# Tuning a helical minibinder against a Xanthomonas pseudopilin

The starting design is a 72-residue helical minibinder, and its target is a GspH/FimT family pseudopilin from Xanthomonas.

Target sequence: MRSNASVTLCPSNDGATCANSGNWARWIVLRGTEVLRVSEVRPQLLVSVSSAISSANSRIVFRPDGLARDSTGARLLVGAVSICMATTRPPENQRMVAIAGGSRVAITRGTDPQCQTPADAPALM

Starting binder sequence: MSKKIEKKIEKILEKHSKDKNLSEQQYIVVFASQIFLNMKQSGVVKANPKEKKKFLKELAKIFPKEFKKLLQ

Backbone model:
């Protein structure tokens, strides 16, 4: 369903407003200023965002046309969120949620025992 | 994937996100799936049956009791 307001995914310290940090241990969905969802990630999970998202104050903003853009507003967003646990068992210790062209979303598997920051366009398998 | 099915998936994922007895793999998939769905619902996402089917297959692999019937 398309919204007439911007929809933002972002980290939050208070469950009501976006934090500007990259710590997504608590993340929210806002429609305008209305909180649609609050989620707390388990402490053993490391949630990180690729540089296009961190450069946009650690938020993904879908404009009312339904497209997400980079921090300048000039380009459609290409970025990724990584959900990772720093472990070698199981060896597939990561899932990445990637957005391309501001609207195309995919989820991929990954193996990264160090849980490094994901690339903006991770390899899709 | 219909909005009714997406709401059912969201409820199941919310239940599992609070479960203290999941494996590490299950937690990774639950939280990645929540982010995937919320991104998909927040924008104008072109219908891609292959990506929707892949998403459901992964959920059914990790949580077969809850999601296998959603594959039809």
């Amino acid at each position: 369903m398309r919204s007439n307001a911007s929809v933002t995914l972002c980290p939050s310290n208070d469950g009501a407003t976006c934090a500007n940090s990259g710590n997504w241990a608590r993340w929210i969905v806002l429609r305008g200023t209305e909180v649609l969802r609050v989620s707390e990630v388990r402490p053993q999970l490391l949630v990180s965002v690729s540089s296009a998202i961190s450069s946009a104050n650690s938020r993904i903003v879908f404009r009312p046309d339904g497209l997400a853009r980079d921090s300048t507003g000039a380009r459609l967003l290409v970025g990724a969120v990584s959900i990772c646990m720093a472990t070698t068992r199981p060896p597939e210790n990561q899932r990445m949620v990637a957005i391309a062209g501001g609207s195309r979303v995919a989820i991929t598997r990954g193996t990264d025992p160090q849980c490094q920051t994901p690339a903006d366009a991770p390899a899709l398998m | 994937m219909s909005k009714k099915i997406e709401k059912k998936i969201e409820k199941i994922l919310e239940k599992h996100s609070k479960d203290k007895n999941l494996s590490e793999q299950q937690y990774i998939v639950v939280f990645a799936s929540q982010i995937f769905l919320n991104m998909k619902q927040s924008g104008v996402v072109k219908a891609n049956p292959k990506e929707k089917k892949k998403f459901l297959k992964e959920l059914a692999k990790i949580f077969p009791k809850e999601f296998k019937k959603l594959l039809q």

The binder lays its second helix across the target's strands. Binder Ile28, Ala32, Ile35, Phe36 and Met39 cover a largely hydrophobic surface that includes target Trp27, Val81, Ile83, Val97 and Val105. From the flanking helices, binder Glu14 forms a salt bridge with target Arg37, and Glu58 with target Arg95 and Arg109.

All structures and outcomes here come from computation, not from measurements of binding. Each trial makes substitutions in the template, the best binder so far, which is initially the starting design.

## 1. Ala32 and Ser42

Phenylalanine goes in place of Ala32, which lies against target Ile83 and Arg95, and valine in place of Ser42, which meets target Val7 and Phe62. The pair appears highly detrimental to predicted binding.

Phe32 reaches further, to target Met96, Val97 and Ile107, but Val42 loses Phe62, and binder Gln34 and Ile35 give up contacts. The ring may be too bulky to let the helix settle.

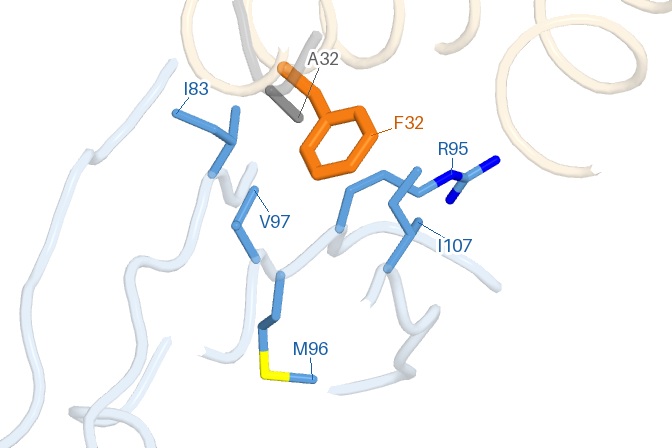
Phenylalanine in place of Ala32 near target Ile83, Arg95 and Val97, with the old side chain gray, the new one orange and target residues blue. Here and below, any dashes link polar atoms that lie close in one sampled model; the text follows the consensus of the predictions, so the two can differ.

## 2. Gln34 and Ile35

Glycine replaces Gln34, which touches target Trp27 and hydrogen-bonds to Ser39. Threonine replaces Ile35, which contacts target Trp27, Val81, Ile83 and Val97. Once this variant is adopted, the binder is predicted to hold the target more loosely.

Gly34 makes no lasting contact, and Thr35 keeps only Trp27 and Val97. Thinner hydrophobic packing is a likely cause, and glycine may also weaken the helix.

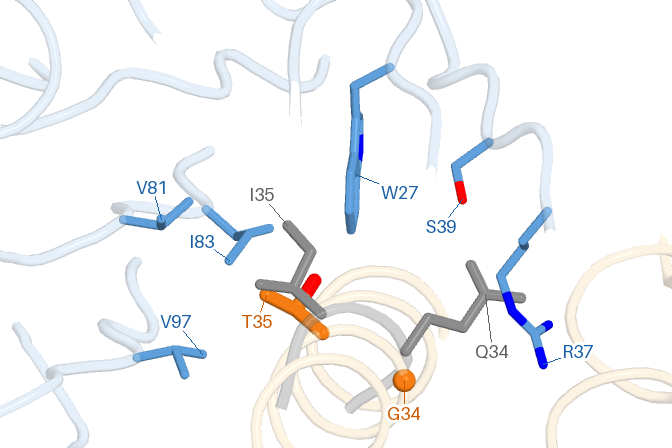
Glycine in place of Gln34 and threonine in place of Ile35, near target Trp27, Ser39, Val81 and Ile83.

## 3. Met39 and Gly43

Arginine takes the place of Met39, which rests on target Val81, Val97 and Val105, and glutamine that of Gly43, which grazes target Phe62 and Gly66. Upon these substitutions, the complex is expected to form far less readily.

No reliable binding arrangement emerges. Pushing a charge among valines is a plausible cause, though glutamine may contribute.

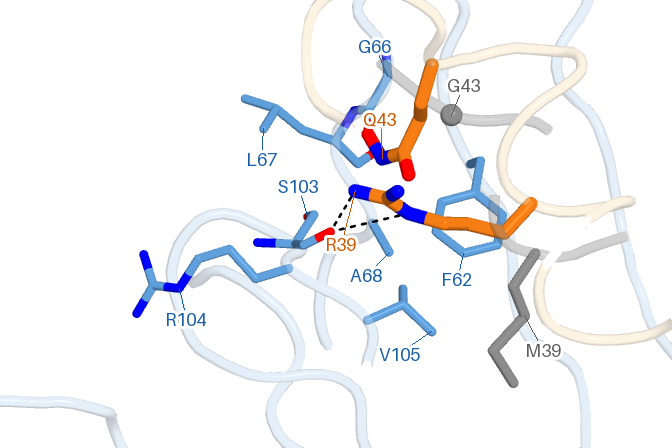
Arginine in place of Met39 and glutamine in place of Gly43, near target Phe62, Gly66 and Val105.

## 4. Phe36 and Val44

Tryptophan goes in place of Phe36, which covers target Val97, Val105, Ala106 and Ile107. Glutamate replaces Val44, which touches target Gly66 and shares a backbone hydrogen bond with it. Versus the template, the variant is predicted to bind about equally well, and it is not kept.

Trp36 retains the packing and adds a hydrogen bond to the Val105 backbone, while Glu44 lets go of Gly66. Gain and loss may cancel, or both may be minor.

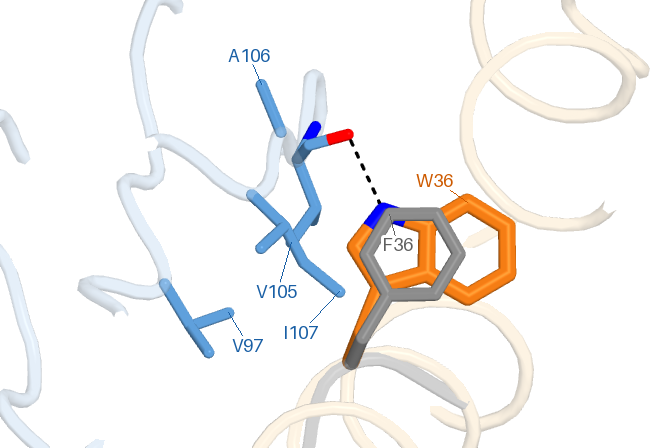
Tryptophan in place of Phe36, beside target Val97, Val105, Ala106 and Ile107.

## 5. Ile28 and Met39

Asparagine replaces Ile28, which sits against target Ile83, Asn93 and Arg95, and proline replaces Met39 on the target's valines. In the prediction, the pair appears severely detrimental to binding.

The binder cannot be placed with confidence. Either substitution could be responsible: asparagine makes a nonpolar contact polar, and proline interrupts a helix's backbone hydrogen bonding.

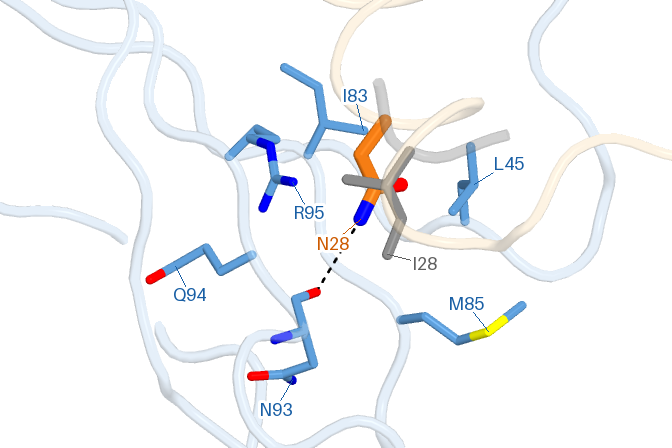
Asparagine in place of Ile28, near target Ile83, Asn93 and Arg95.

## 6. Ala32 and Asn38

Leucine goes in place of Ala32, beside target Ile83 and Arg95. Arginine replaces Asn38, which touches target Trp27 and Val29 and hydrogen-bonds to Arg37. With this variant adopted, the modelled binder grips the target much more loosely.

Its position on the target is uncertain. As with phenylalanine, position 32 may lack room, but Arg38 could also be repelled by target Arg37.

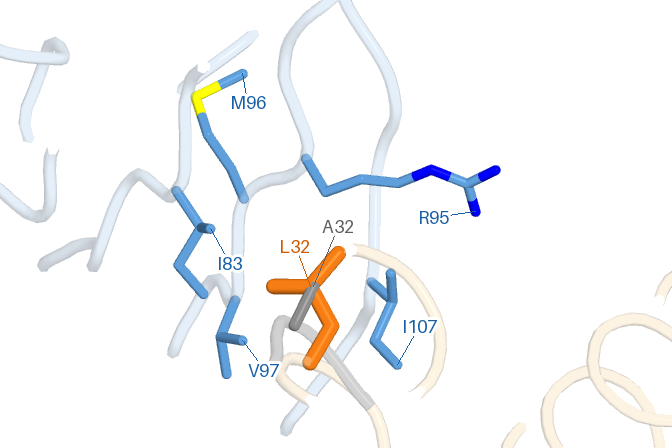
Leucine in place of Ala32, near target Ile83, Arg95 and Ile107.

## 7. Lys18 and Lys20

Isoleucine replaces Lys18, which has no persistent target contact, and tryptophan replaces Lys20, which only brushes target Arg42. Upon these substitutions, the complex is predicted to form much less readily.

No dependable docking results, and the contacts do not explain why. Exposed hydrophobic groups might disturb the binder's own fold.

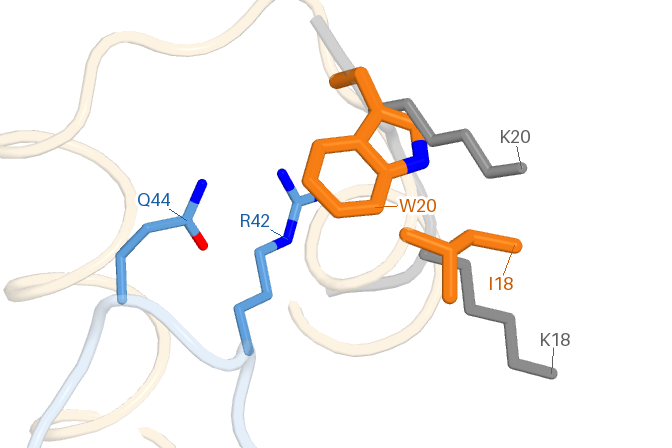
Isoleucine in place of Lys18 and tryptophan in place of Lys20, with target Arg42 and Gln44.

## 8. Ile28 and Val44

Alanine goes in place of both Ile28, which meets target Ile83, Asn93 and Arg95, and Val44, the partner of target Gly66. Versus the template, the variant is expected to bind worse.

Ala44 preserves the contact and backbone hydrogen bond with Gly66, whereas Ala28 only skims target Leu45, Ile83 and Arg95. Lost bulk at position 28 is therefore the likelier cause.

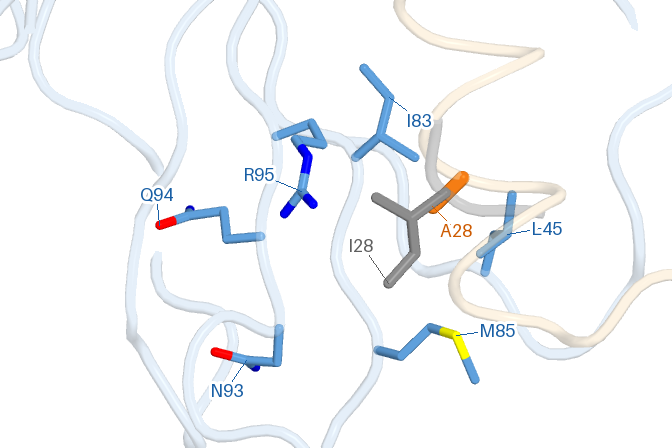
Alanine in place of Ile28, near target Leu45, Ile83 and Arg95.

## 9. Phe36 and Lys54

Tryptophan again replaces Phe36, over target Val97 and Val105 to Ile107. Leucine replaces Lys54, which hydrogen-bonds to the backbone of target Ile107. The combination appears detrimental to computed binding.

Trp36 bonds to the Val105 backbone but misses Val97, and Leu54 has no stable partner. Since tryptophan is tolerated in trial 4, suspicion falls on the lost lysine bond, although the ring also sits differently here.

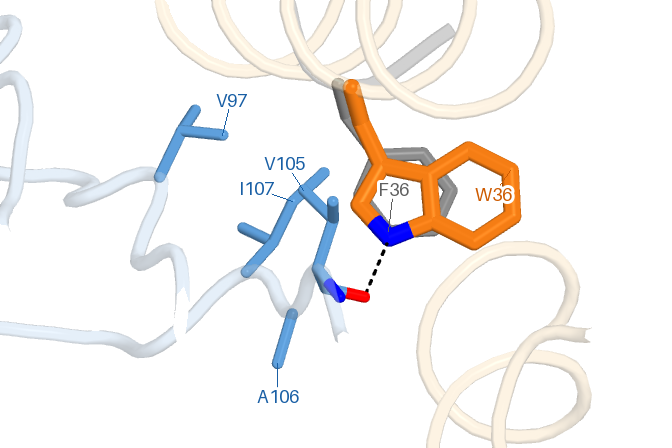
Tryptophan in place of Phe36, with target Val97, Val105, Ala106 and Ile107.

## 10. Phe36 and Asn38

Tyrosine goes in place of Phe36, on the same patch, and alanine in place of Asn38, which contacts target Trp27, Val29 and Arg37. Once this variant is adopted, the binder is predicted to hold the target more tightly, and it becomes the template.

Tyr36 keeps the phenylalanine's contacts, while Ala38 touches only Trp27, so added contacts do not explain the gain. Alanine may steady the helix, and tyrosine's hydroxyl may suit a partly exposed site.

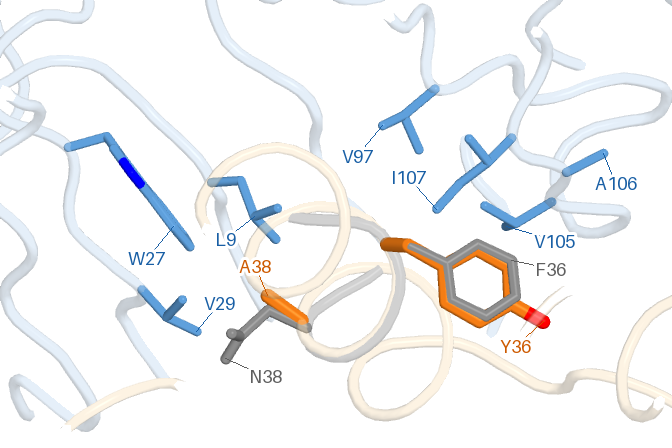
Tyrosine in place of Phe36 and alanine in place of Asn38, near target Trp27, Val29, Val97 and Ile107.

## 11. Val29 and Gln34

Asparagine replaces binder Val29, which grazes target Arg95, and lysine replaces Gln34, now resting on target Trp27 and Arg37. Upon these substitutions, the modelled complex forms less readily.

Asn29 remains peripheral, Lys34 only brushes target Trp27 and Ser39, and binder Glu58 loses its salt bridge with target Arg95. Lysine probably packs less well here and may be repelled by Arg37.

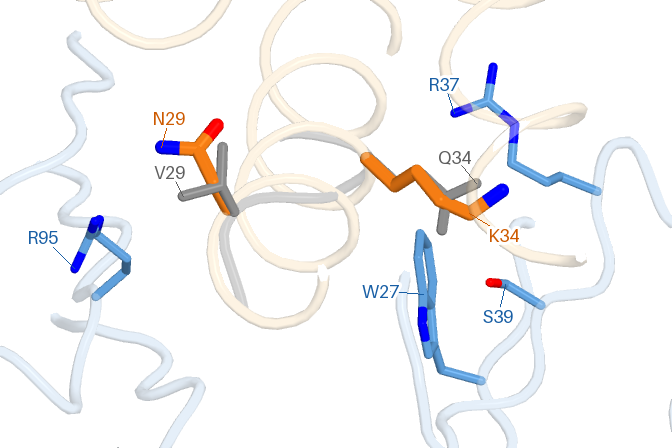
Asparagine in place of Val29 and lysine in place of Gln34, with target Trp27, Arg37 and Arg95.

## 12. Tyr36 and Glu51

Arginine goes in place of Tyr36, over target Val97 and Val105 to Ile107. Serine replaces Glu51, which touches target Ala106 and hydrogen-bonds to the Ile107 backbone. Versus the template, predicted binding is about equal, and the variant is set aside.

Arg36 still lies on Val105 and Ile107, and Ser51 bonds to the Val105 backbone. Arginine's long stem may partly stand in for a ring.

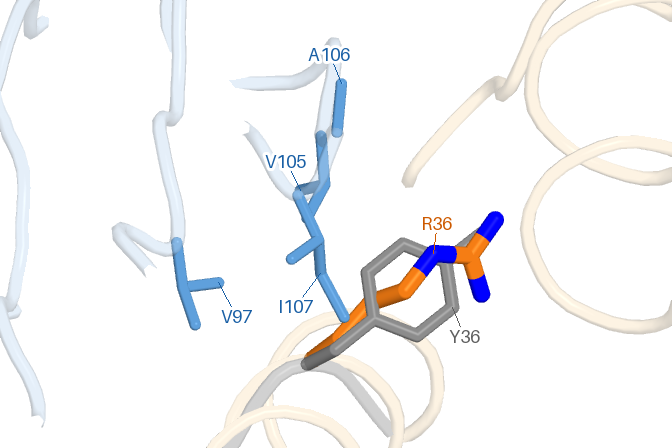
Arginine in place of Tyr36, near target Val97, Val105 and Ile107.

## 13. Gln34 and Ser42

Valine replaces Gln34, against target Trp27 and Arg37. Aspartate replaces Ser42, which meets target Val7 and Phe62 and makes a backbone hydrogen bond with Arg2. The pair appears detrimental to predicted binding.

Val34 keeps only Trp27. Asp42 shifts to target Val29 and Leu36 and forms a salt bridge with Arg37, while binder Tyr36 and Met39 lose target Val97 and Val81, respectively. The new charge pair may come at the expense of hydrophobic packing.

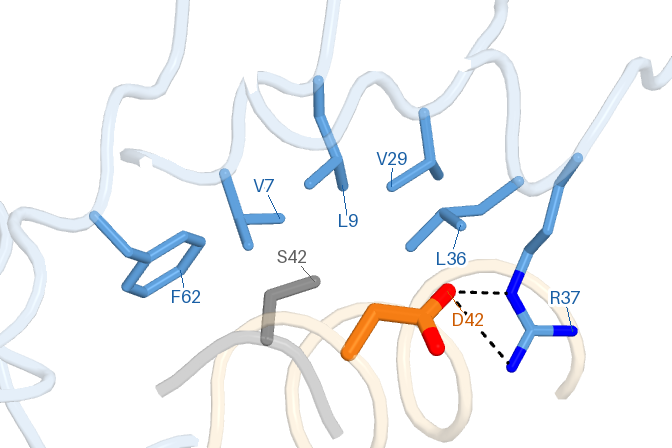
Aspartate in place of Ser42, with target Val7, Val29, Arg37 and Phe62.

## 14. Gln34 and Glu51

Histidine goes in place of Gln34, beside target Trp27 and Arg37, and arginine in place of Glu51, which contacts target Ala106 and the Ile107 backbone. With this variant adopted, the binder is expected to attach more loosely.

His34 keeps Trp27 and hydrogen-bonds to Arg37, while Arg51 keeps Ala106 but loses the backbone bond. That loss, or added positive charge facing an arginine-rich surface, could be the cause.

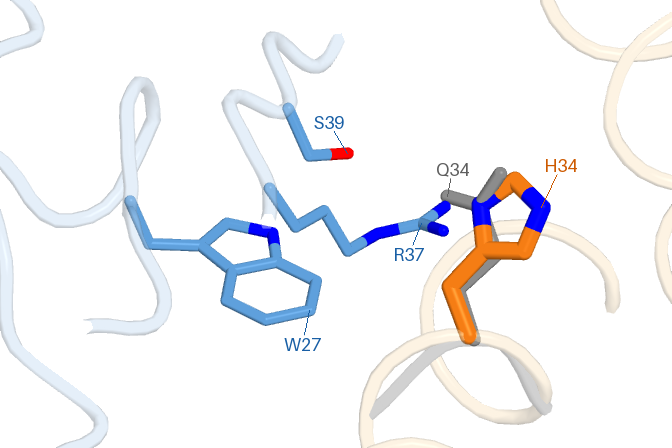
Histidine in place of Gln34, near target Trp27, Arg37 and Ser39.

## 15. Glu24 and Phe31

Alanine replaces Glu24, which lies on target Met85, and histidine replaces Phe31, which meets target Val41, Arg42 and Leu45. Upon these substitutions, the complex is predicted to form more readily, and the variant becomes the template.

Ala24 retains Met85, and His31 retains Val41 and Leu45. No new contact accounts for the gain. Removing a charge from beside methionine may help, as may a more polar ring next to the target's loop.

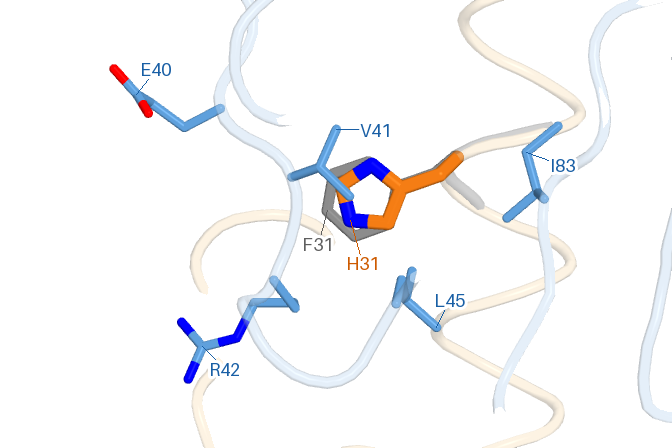
Histidine in place of Phe31, near target Val41, Arg42 and Leu45.

## 16. Ala24 and Gly43

Valine goes in place of both Ala24, on target Met85, and Gly43, which only skims target Phe62 and Gly66. Versus the template, the variant is predicted to bind better, and it is carried forward.

Val24 stays on Met85, while Val43 nestles against target Phe62, Ser103 and Val105. Binder His31 also gains a hydrogen bond to the backbone of target Arg42. Val43 probably fills a hydrophobic space that glycine leaves empty.

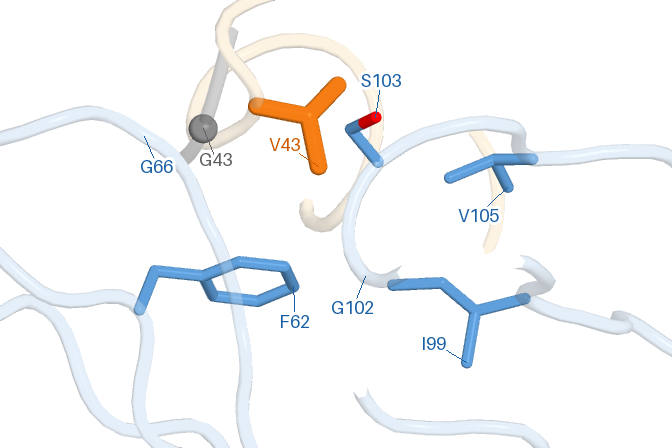
Valine in place of Gly43, near target Phe62, Ser103 and Val105.

## 17. Val29 and Val43

Asparagine replaces binder Val29, at the fringe of target Arg95, and glycine replaces Val43, against target Phe62, Ser103 and Val105. The pair appears detrimental to computed binding.

Asn29 gains a hydrogen bond to Arg95, but Gly43 only grazes the target, and binder Lys40 and Val44 lose target Val105 and Leu67, respectively. This supports a role for Val43, although Asn29 also features in the weaker variant of trial 11.

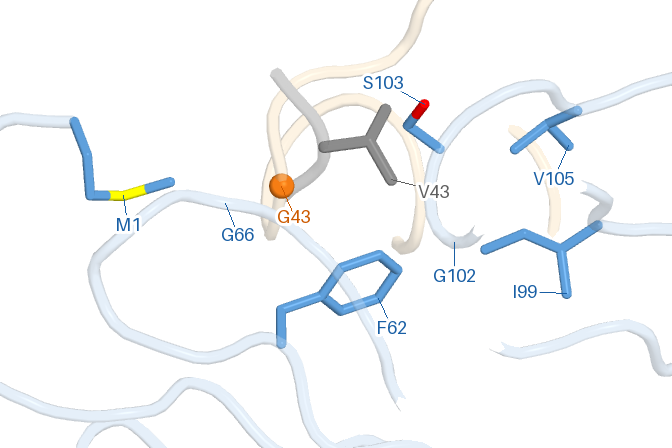
Glycine in place of Val43, near target Phe62, Gly66 and Val105.

## The final design and what the target favors

The best design comes from trial 16 and carries Val24, His31, Tyr36, Ala38 and Val43. Its interface is modelled with confidence, and it is predicted to bind far better than the starting design.

Final binder sequence: MSKKIEKKIEKILEKHSKDKNLSVQQYIVVHASQIYLAMKQSVVVKANPKEKKKFLKELAKIFPKEFKKLLQ

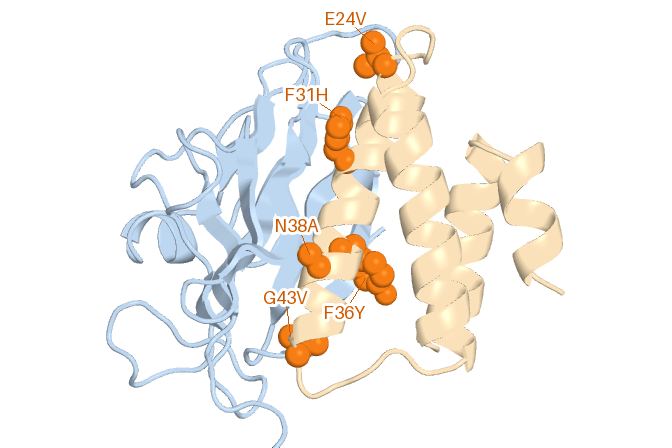
The final complex, with the target pale blue, the binder pale orange and side chains that differ from the start as orange spheres.

Because substitutions come in pairs, single-position preferences remain inferences. The predictions favor a helix with substantial nonpolar side chains at its center: Ile28 and Ile35 around target Ile83, and Met39 over target Val97 and Val105. Val43 extends this surface to target Phe62, and Val24 covers target Met85.

Small residues suit binder positions 32, 38 and 42. Gln34 is best retained against target Trp27, and histidine fits position 31. Position 36 accepts several large side chains, with tyrosine in the best design. At the margins, binder Glu14 and Glu58 pair with target Arg37 and Arg109.

The predictions disfavor bulk at 32, small or polar replacements at 28 and 35, charge or proline at 39, positive charge near target Arg37, and hydrophobic replacements for the binder's outlying lysines. A new hydrogen bond or salt bridge seems a poor trade for lost hydrophobic packing.